# Nanobody design against a Cyanophyceae four-helix bundle protein

Target, a four-helix bundle protein from Cyanophyceae: MRSGTSIGANVEEAQNAESKPDFIHKMSISLKEARETNYWLKILIATEKQLEPRLVPLLNESNELISILHAIIKNSKAKN

Starting nanobody, numbered sequentially along the chain: QVQLQESGGGLVQAGGSLRLSCAASGGPISRYIMGWFRQAPGKEREFVAASLITRGTTYYADSVRGRFTISRDNAKNTVYLEMNSLKPEDTAVYYCAAFEVRVTGYGGIELTEFWGQGTQVTVSS

Predicted structure:
């Protein structure tokens, strides 16, 4: 599972972005990756029941990450 | 609903340290993603740090990684931002935020945000 590391890197790169559109674009890529990880975790839980106890905390964390990325994007859109 | 009050801001010399506190009331911080944001005059608000819920995983903006640490004290219902190696560019109003996450039946996410009033940090050269 590599999505967590990619998400962290994209947040870092967005903070160094030269303009607002580039920052928002980089955060949107991280959000897309987090949603993809969430979906993949749901599939694994549905198909590999014995893994469920280990995967549910990761699913919960992916929901939280999706949430904070939304908040970062929303709250980085200052007027003008 | 949760209410947040920041404290610990002030004037500090470059290279110095400062610890911000965010005291919560009306709800336990263990139910929320906790975060710090900042806004310098004439600039957009920017993300600083966050602490997630389930495993307490932390994330930092690149500009503060290695210098700032977010932490929680659930017994005191308080979140901290420990700031070390401060630079003049860290000068800003710092805001504490709490985010309540609800997952809908179709896998969507509803997010409710709660914000403190902010505390001024000024780093002189």
């Amino acid at each position: 599972m590599r999505s967590g590391t990619s998400i962290g890197a994209n947040v870092e790169e967005a903070q160094n972005a030269e303009s607002k559109p580039d920052f928002i674009h980089k955060m949107s890529i991280s959000l897309k990756e987090a949603r993809e990880t969430n979906y993949w975790l749901k599939i694994l839980i549905a198909t590999e029941k014995q893994l469920e106890p280990r995967l549910v905390p990761l699913l919960n964390e992916s929901n939280e990450l999706i949430s904070i990325l939304h908040a970062i994007i929303k709250n980085s859109k200052a007027k003008n | 609903q949760v209410q947040l009050q920041e404290s610990g801001g002030g004037l500090v010399q470059a290279g110095g340290s400062l610890r911000l506190s965010c005291a919560a009331s009306g709800g336990p911080i263990s139910r929320y993603i906790m975060g710090w944001f900042r806004q310098a005059p004439g600039k957009e608000r920017e993300f600083v740090a966050a602490s997630l819920i389930t495993r307490g995983t932390t994330y930092y903006a690149d500009s503060v990684r290695g210098r700032f640490t977010i932490s929680r004290d659930n017994a005191k219902n308080t979140v901290y931002l420990e700031m070390n190696s401060l630079k003049p560019e860290d000068t800003a109003v710092y805001y504490c935020a709490a985010f309540e996450v609800r997952v809908t039946g179709y896998g969507g996410i509803e997010l409710t945000e709660f914000w403190g009033q902010g505390t001024q940090v000024t780093v002189s050269s």

All structures and binding effects described here are computed predictions, not laboratory measurements.

## CDR2 and CDR3 around target E64

Round 1 makes the binder edits T54I in CDR2 and V101Q in CDR3. T54 rests against target P57 and hydrogen-bonds to target E64, while V101 only grazes target N63 and S67. The modelled interface improves, and this variant becomes the current lead. I54 keeps a backbone hydrogen bond to E64 and lies against target N60, E61 and E64. Q101 meets N63 and hydrogen-bonds to S67 and the E64 backbone. Broader packing and a longer, polar reach could both help.

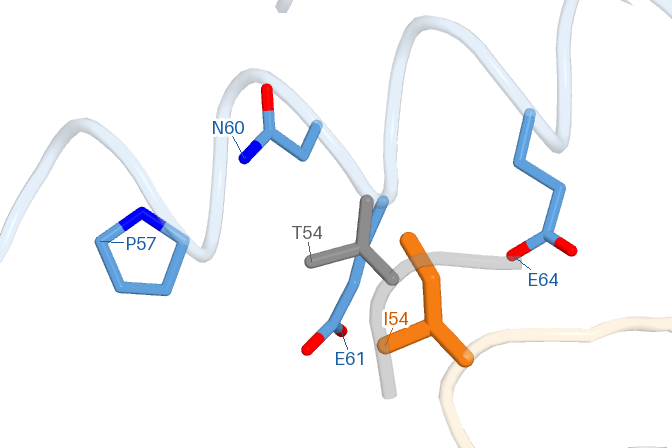
T54I near target P57, N60, E61 and E64, with the old side chain gray, the new one orange and target residues blue. In every panel, a dashed line is a polar contact in that particular model; only those that persist from model to model count as bonds in the text.

Round 2 tries I54G and R55G. I54 covers target N60, E61 and E64, and R55 forms a salt bridge with E61. The variant is predicted to bind much more weakly and is dropped. G54 hardly reaches E64, and G55 has no lasting contact. Two glycines remove packing and a charge pair, and probably loosen the loop too.

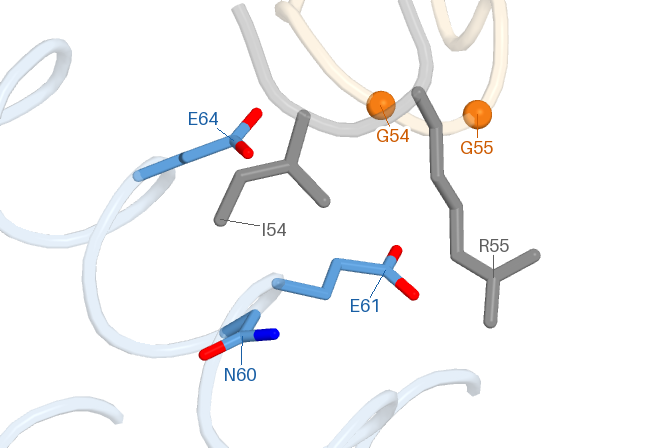
I54G and R55G beside target N60, E61 and E64.

Round 3 pairs L52G with E110T. L52 sits against target E64 and I68, whereas E110 has no stable partner. The pair is predicted to be advantageous and joins the current lead. G52 only skims those residues, and T110 remains unengaged. Binder Y59 gains contact with I68 as binder A50 and F99 lose it. Removing bulk may let CDR2 settle differently, but the contacts do not clearly explain the gain.

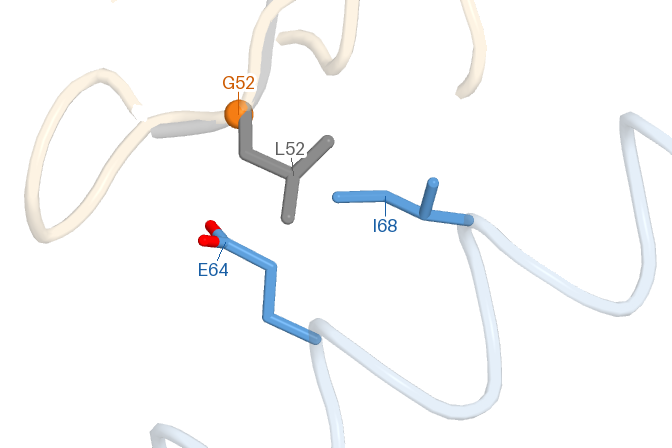
L52G near target E64 and I68, with the old binder laid onto the new pose.

Round 4 brings I53R and I109T. I53 hydrogen-bonds to target E64 through its backbone, and I109 leans on target N63. The modelled interface deteriorates, so the current lead stands. Both contacts survive in the new residues, leaving the cause unclear. Losing hydrophobic surface at either site is one possibility.

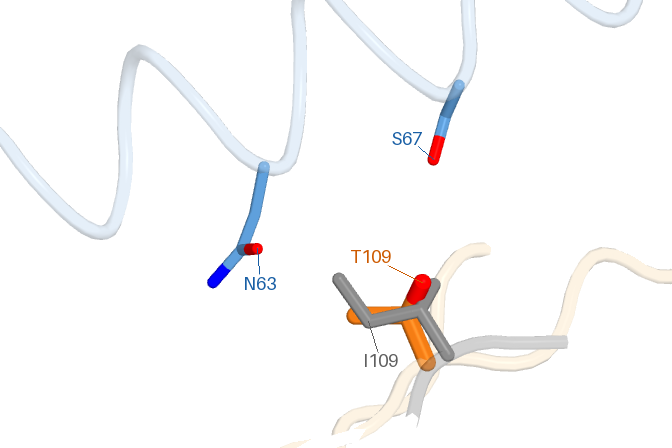
I109T with target N63 and S67.

## Around target I68 and the charged contacts

Round 5 combines I54T with F99T. I54 spans target N60, E61 and E64, and the F99 ring lies on target A71. These edits are predicted to be severely damaging and are discarded. The model no longer places the binder reliably, so new contacts cannot be read. The starting design docks with T54, which casts suspicion on losing the ring, although F99T is not tested alone.

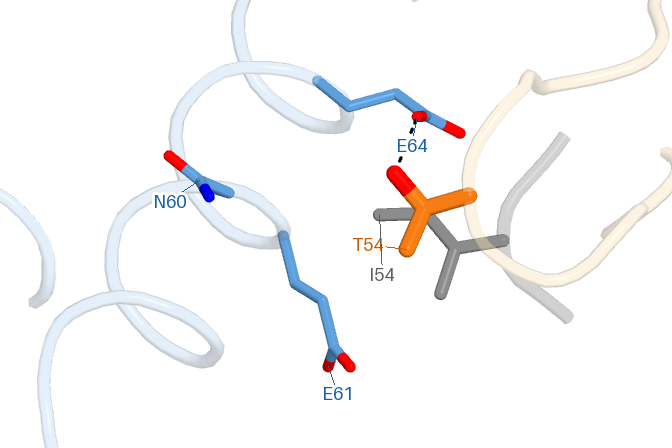
I54T with target N60, E61 and E64.

In round 6 the edits are Y59F and E113K. Y59 touches target V11, L65 and I68, while E113 forms a salt bridge with target K74 and a hydrogen bond with target N75. The modelled interface deteriorates sharply, and neither edit is kept. No dependable binding pose emerges. A lysine facing K74 would turn attraction into repulsion, though the missing tyrosine hydroxyl may also matter.

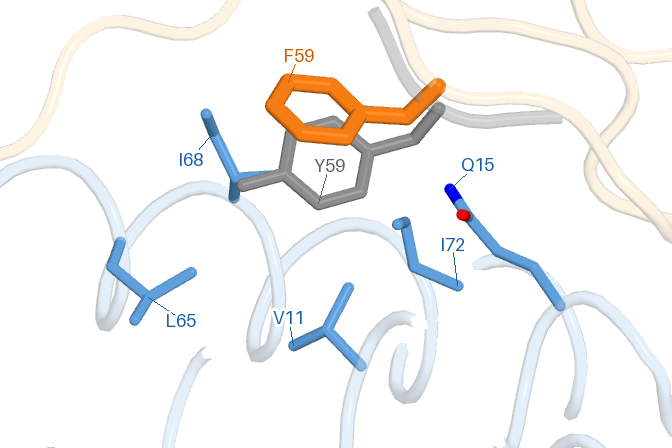
Y59F near target V11, L65, I68 and I72, with the variant laid onto the earlier design's pose.

Round 7 introduces I33Q in CDR1 along with G52D. I33 rests on target E64 and I68, which G52 only brushes. Predicted binding is far weaker, and the current lead is unchanged. Q33 keeps that packing, adds target S67 and hydrogen-bonds to the E64 backbone. D52, however, brings a negative charge close to E64. That repulsion, and polar groups crowding the hydrophobic I68, probably outweigh the new bond.

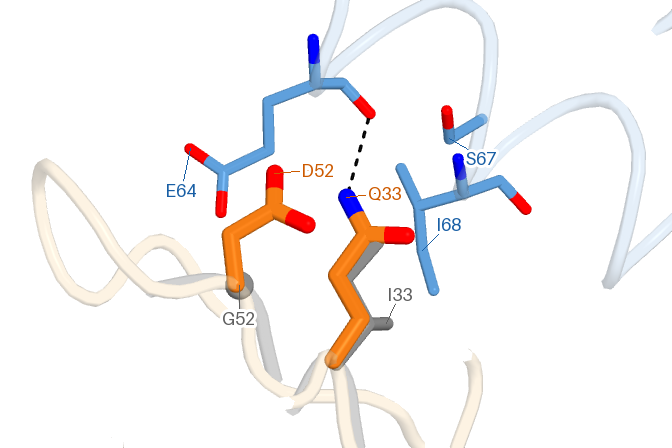
I33Q and G52D facing target E64, S67 and I68.

Round 8 tests R55F and E113M, at residues that form salt bridges with target E61 and K74 respectively. The combination is predicted to be highly damaging and is set aside. The binder's position becomes uncertain. Neither hydrophobic replacement can pair with a charge, which plausibly removes anchors at both ends of the contacted helix.

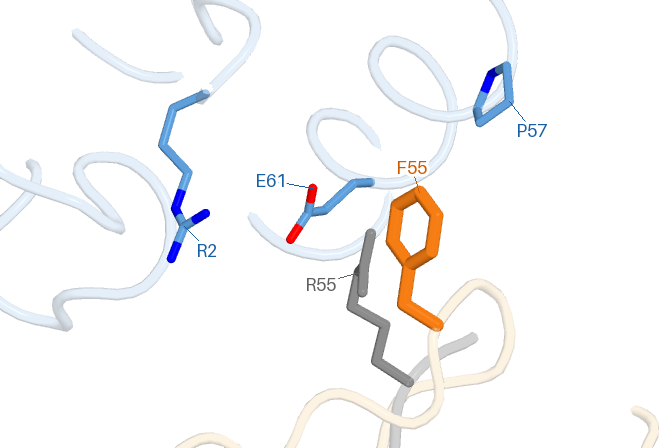
R55F with target R2, P57 and E61.

Round 9 makes I53M and Y59A. I53 offers its backbone to target E64, and Y59 covers target V11, L65 and I68. The variant is predicted to bind much more weakly and goes no further. M53 preserves the backbone bond, but A59 retains only a faint touch on V11. Uncovering this hydrophobic patch is the likelier cost, and new hydrogen bonds from the binder framework to target Q15 do not compensate.

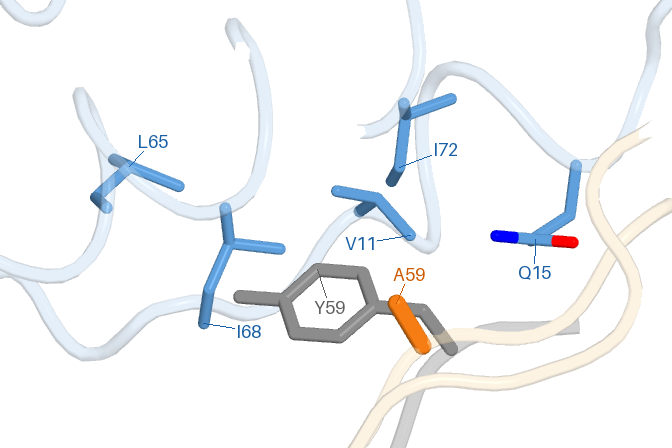
Y59A near target V11, L65, I68 and I72.

Round 10 couples I33L with I54R. I33 contacts target E64 and I68, and I54 contacts target N60, E61 and E64. A large deterioration of the modelled interface follows, so the current lead stays. L33 holds the old contacts and adds target S67. R54 keeps N60 and the backbone bond, but stops packing against the two glutamates and forms no salt bridge with them. A snug shape seems more useful here than an opposite charge, though L33 may share the blame.

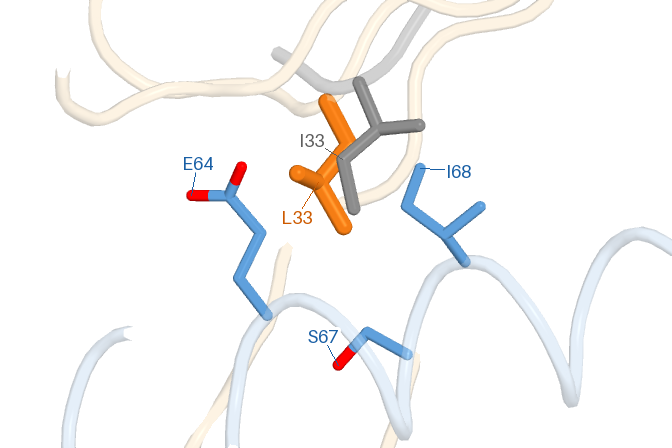
I33L beside target E64, S67 and I68.

## CDR3 along target N63 and S67

Round 11 places tyrosines through Q101Y and G107Y. Q101 touches target N63 and hydrogen-bonds to target S67, while G107 just grazes target K42. The edits are predicted to be tolerated, with no clear change, and are not adopted. Y101 lies across target N63, E64 and S67, and Y107 only brushes target Y39 and K42. Ring packing may make up for the lost hydrogen bond.

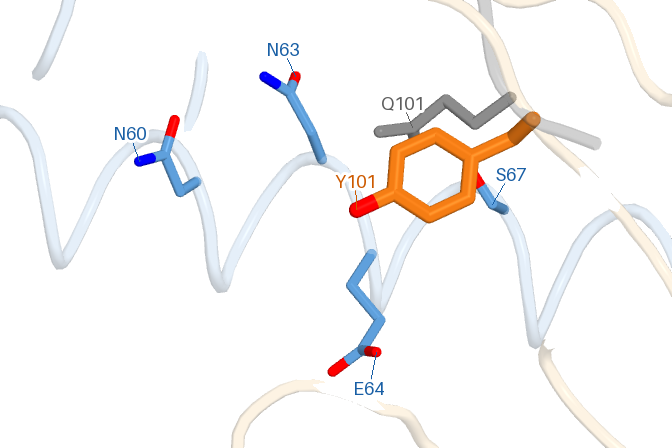
Q101Y with target N60, N63, E64 and S67.

Round 12 applies I109Q and E113I. I109 sits on target N63, and E113 engages target K74 and N75. The modelled interface deteriorates badly, and the variant is dropped. The model cannot settle on a pose, as with the earlier E113K and E113M variants. That shared result points to the carboxylate as important, although each replacement comes with another edit.

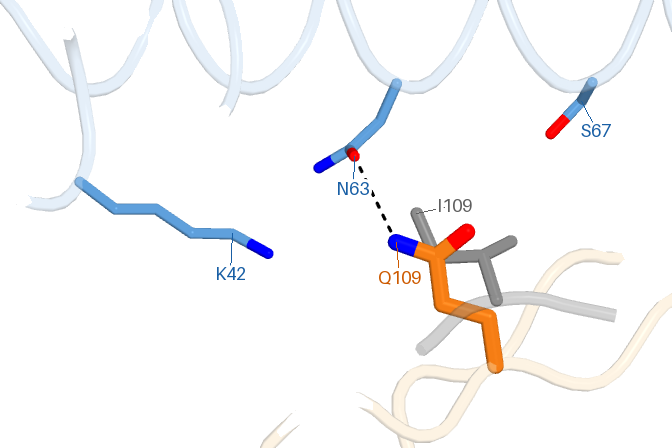
I109Q near target K42, N63 and S67.

Round 13 makes Q101K and G107V. Q101 engages target N63 and S67, and G107 lies lightly against target K42. Much weaker binding is predicted, leaving the current lead in place. K101 scarcely reaches N63, V107 has no persistent partner, and binder I33 loses target E64. Unlike glutamine or tyrosine, lysine appears to supply neither the hydrogen bond nor broad packing. A branched valine could also strain the loop.

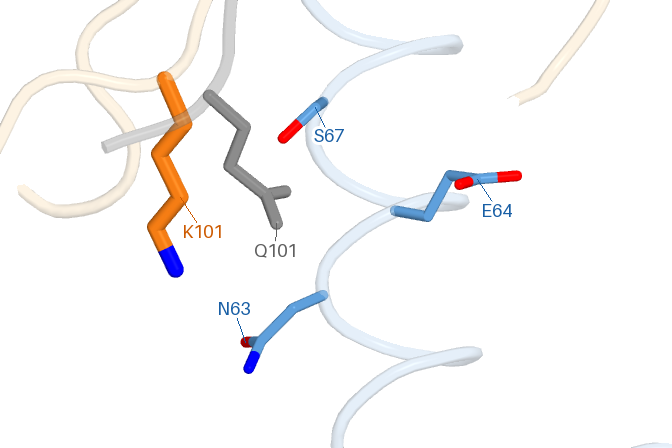
Q101K facing target N63, E64 and S67.

Round 14 joins I109W to L111N. I109 and L111 rest on target N63 and S67 respectively. The pair is predicted to be damaging and is not retained. W109 makes a backbone hydrogen bond to S67 but leaves N63, N111 makes no lasting contact, and binder I33 again loses target E64. CDR3 gains contacts elsewhere, suggesting a shift that fails to replace the aliphatic packing.

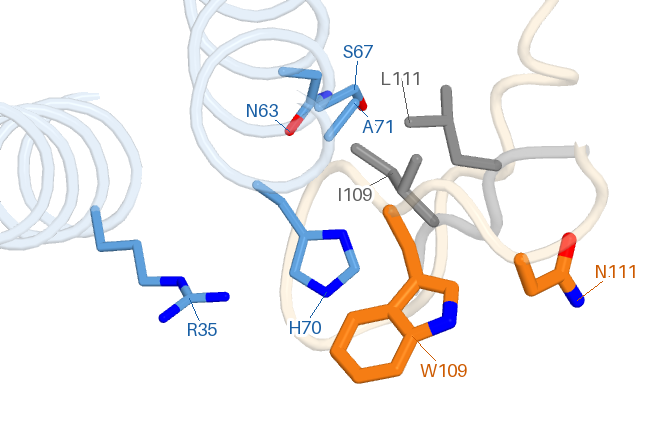
I109W and L111N with target N63, S67, H70 and A71.

Round 15 tries I54V and I109N. I54 reaches target N60, E61 and E64, and I109 meets target N63. The variant is predicted to bind far more weakly and is discarded. The shorter V54 loses E61, while N109 trades packing for hydrogen bonds to target S67 and the N63 backbone. Such bonds may gain little because these groups could already bond with water, and isoleucine may simply fit both sites better.

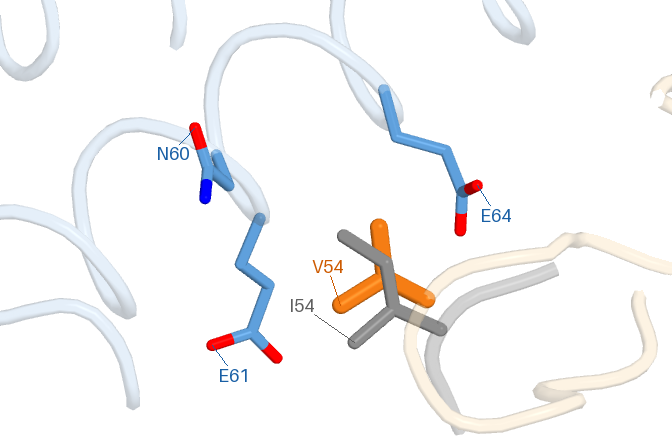
I54V beside target N60, E61 and E64.

## Loop positions at the rim

Round 16 makes I29V in CDR1 and T104N in CDR3, where neither old residue has a stable target contact. The modelled interface improves, and both edits enter the current lead. The new residues also stay off the target, but binder F37 regains target I72 and binder V103 meets target N63. An indirect effect on loop shape is possible, though the contacts do not establish a cause.

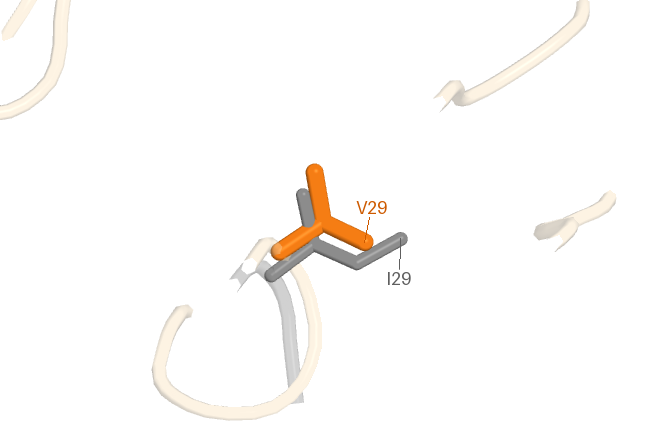
I29V, with no target residue close enough to be drawn.

Round 17 pairs R55T with Y106R. R55 holds the salt bridge to target E61, and Y106 just brushes target K42. The variant is predicted to bind more weakly and is not carried forward. T55 still touches E61 and hydrogen-bonds to target E64, but the charge pair is gone and binder F37 loses target I72. R106 remains marginal beside the like-charged K42. The lost salt bridge is a plausible cause, consistent with the R55G and R55F variants.

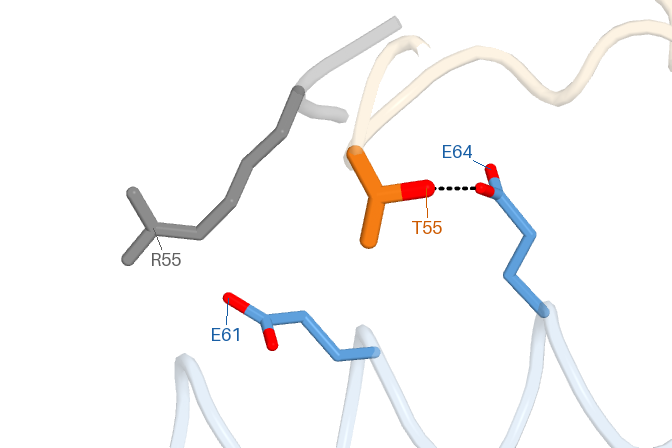
R55T with target E61 and E64.

## The whole interface

The best design is the current lead from round 16, carrying I29V, L52G, T54I, V101Q, T104N and E110T. It has a confidently modelled interface and is predicted to bind much more tightly than the starting nanobody.

Final sequence: QVQLQESGGGLVQAGGSLRLSCAASGGPVSRYIMGWFRQAPGKEREFVAASGIIRGTTYYADSVRGRFTISRDNAKNTVYLEMNSLKPEDTAVYYCAAFEQRVNGYGGITLTEFWGQGTQVTVSS

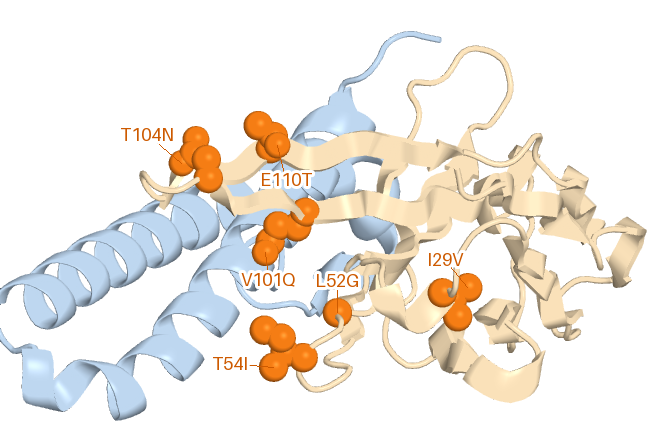
The final complex, with the target pale blue, the binder pale orange and side chains that differ from the start as orange spheres.

The predictions favor a binder that follows the target helix from N60 to N75, with hydrophobic packing between two charge pairs: binder R55 with target E61, and binder E113 with target K74. Because edits come in pairs, individual preferences remain inferences.

On the binder, isoleucine suits position 54 over target N60, E61 and E64, with the backbones of 53 and 54 bonding to E64. I33 and Y59 cover target I68, F99 covers target A71, and framework F37, F47 and W115 extend the contact to target I72 and N75. Along target N63 and S67, the models favor aliphatic I109 and L111, plus glutamine or possibly tyrosine at 101. Glycine fits at 52.

The predictions argue against removing either salt bridge, placing an acid at binder position 52 beside target E64, shrinking the aromatics at 59 or 99, putting lysine at 101, or trading fitted hydrophobic side chains for polar ones merely to add hydrogen bonds.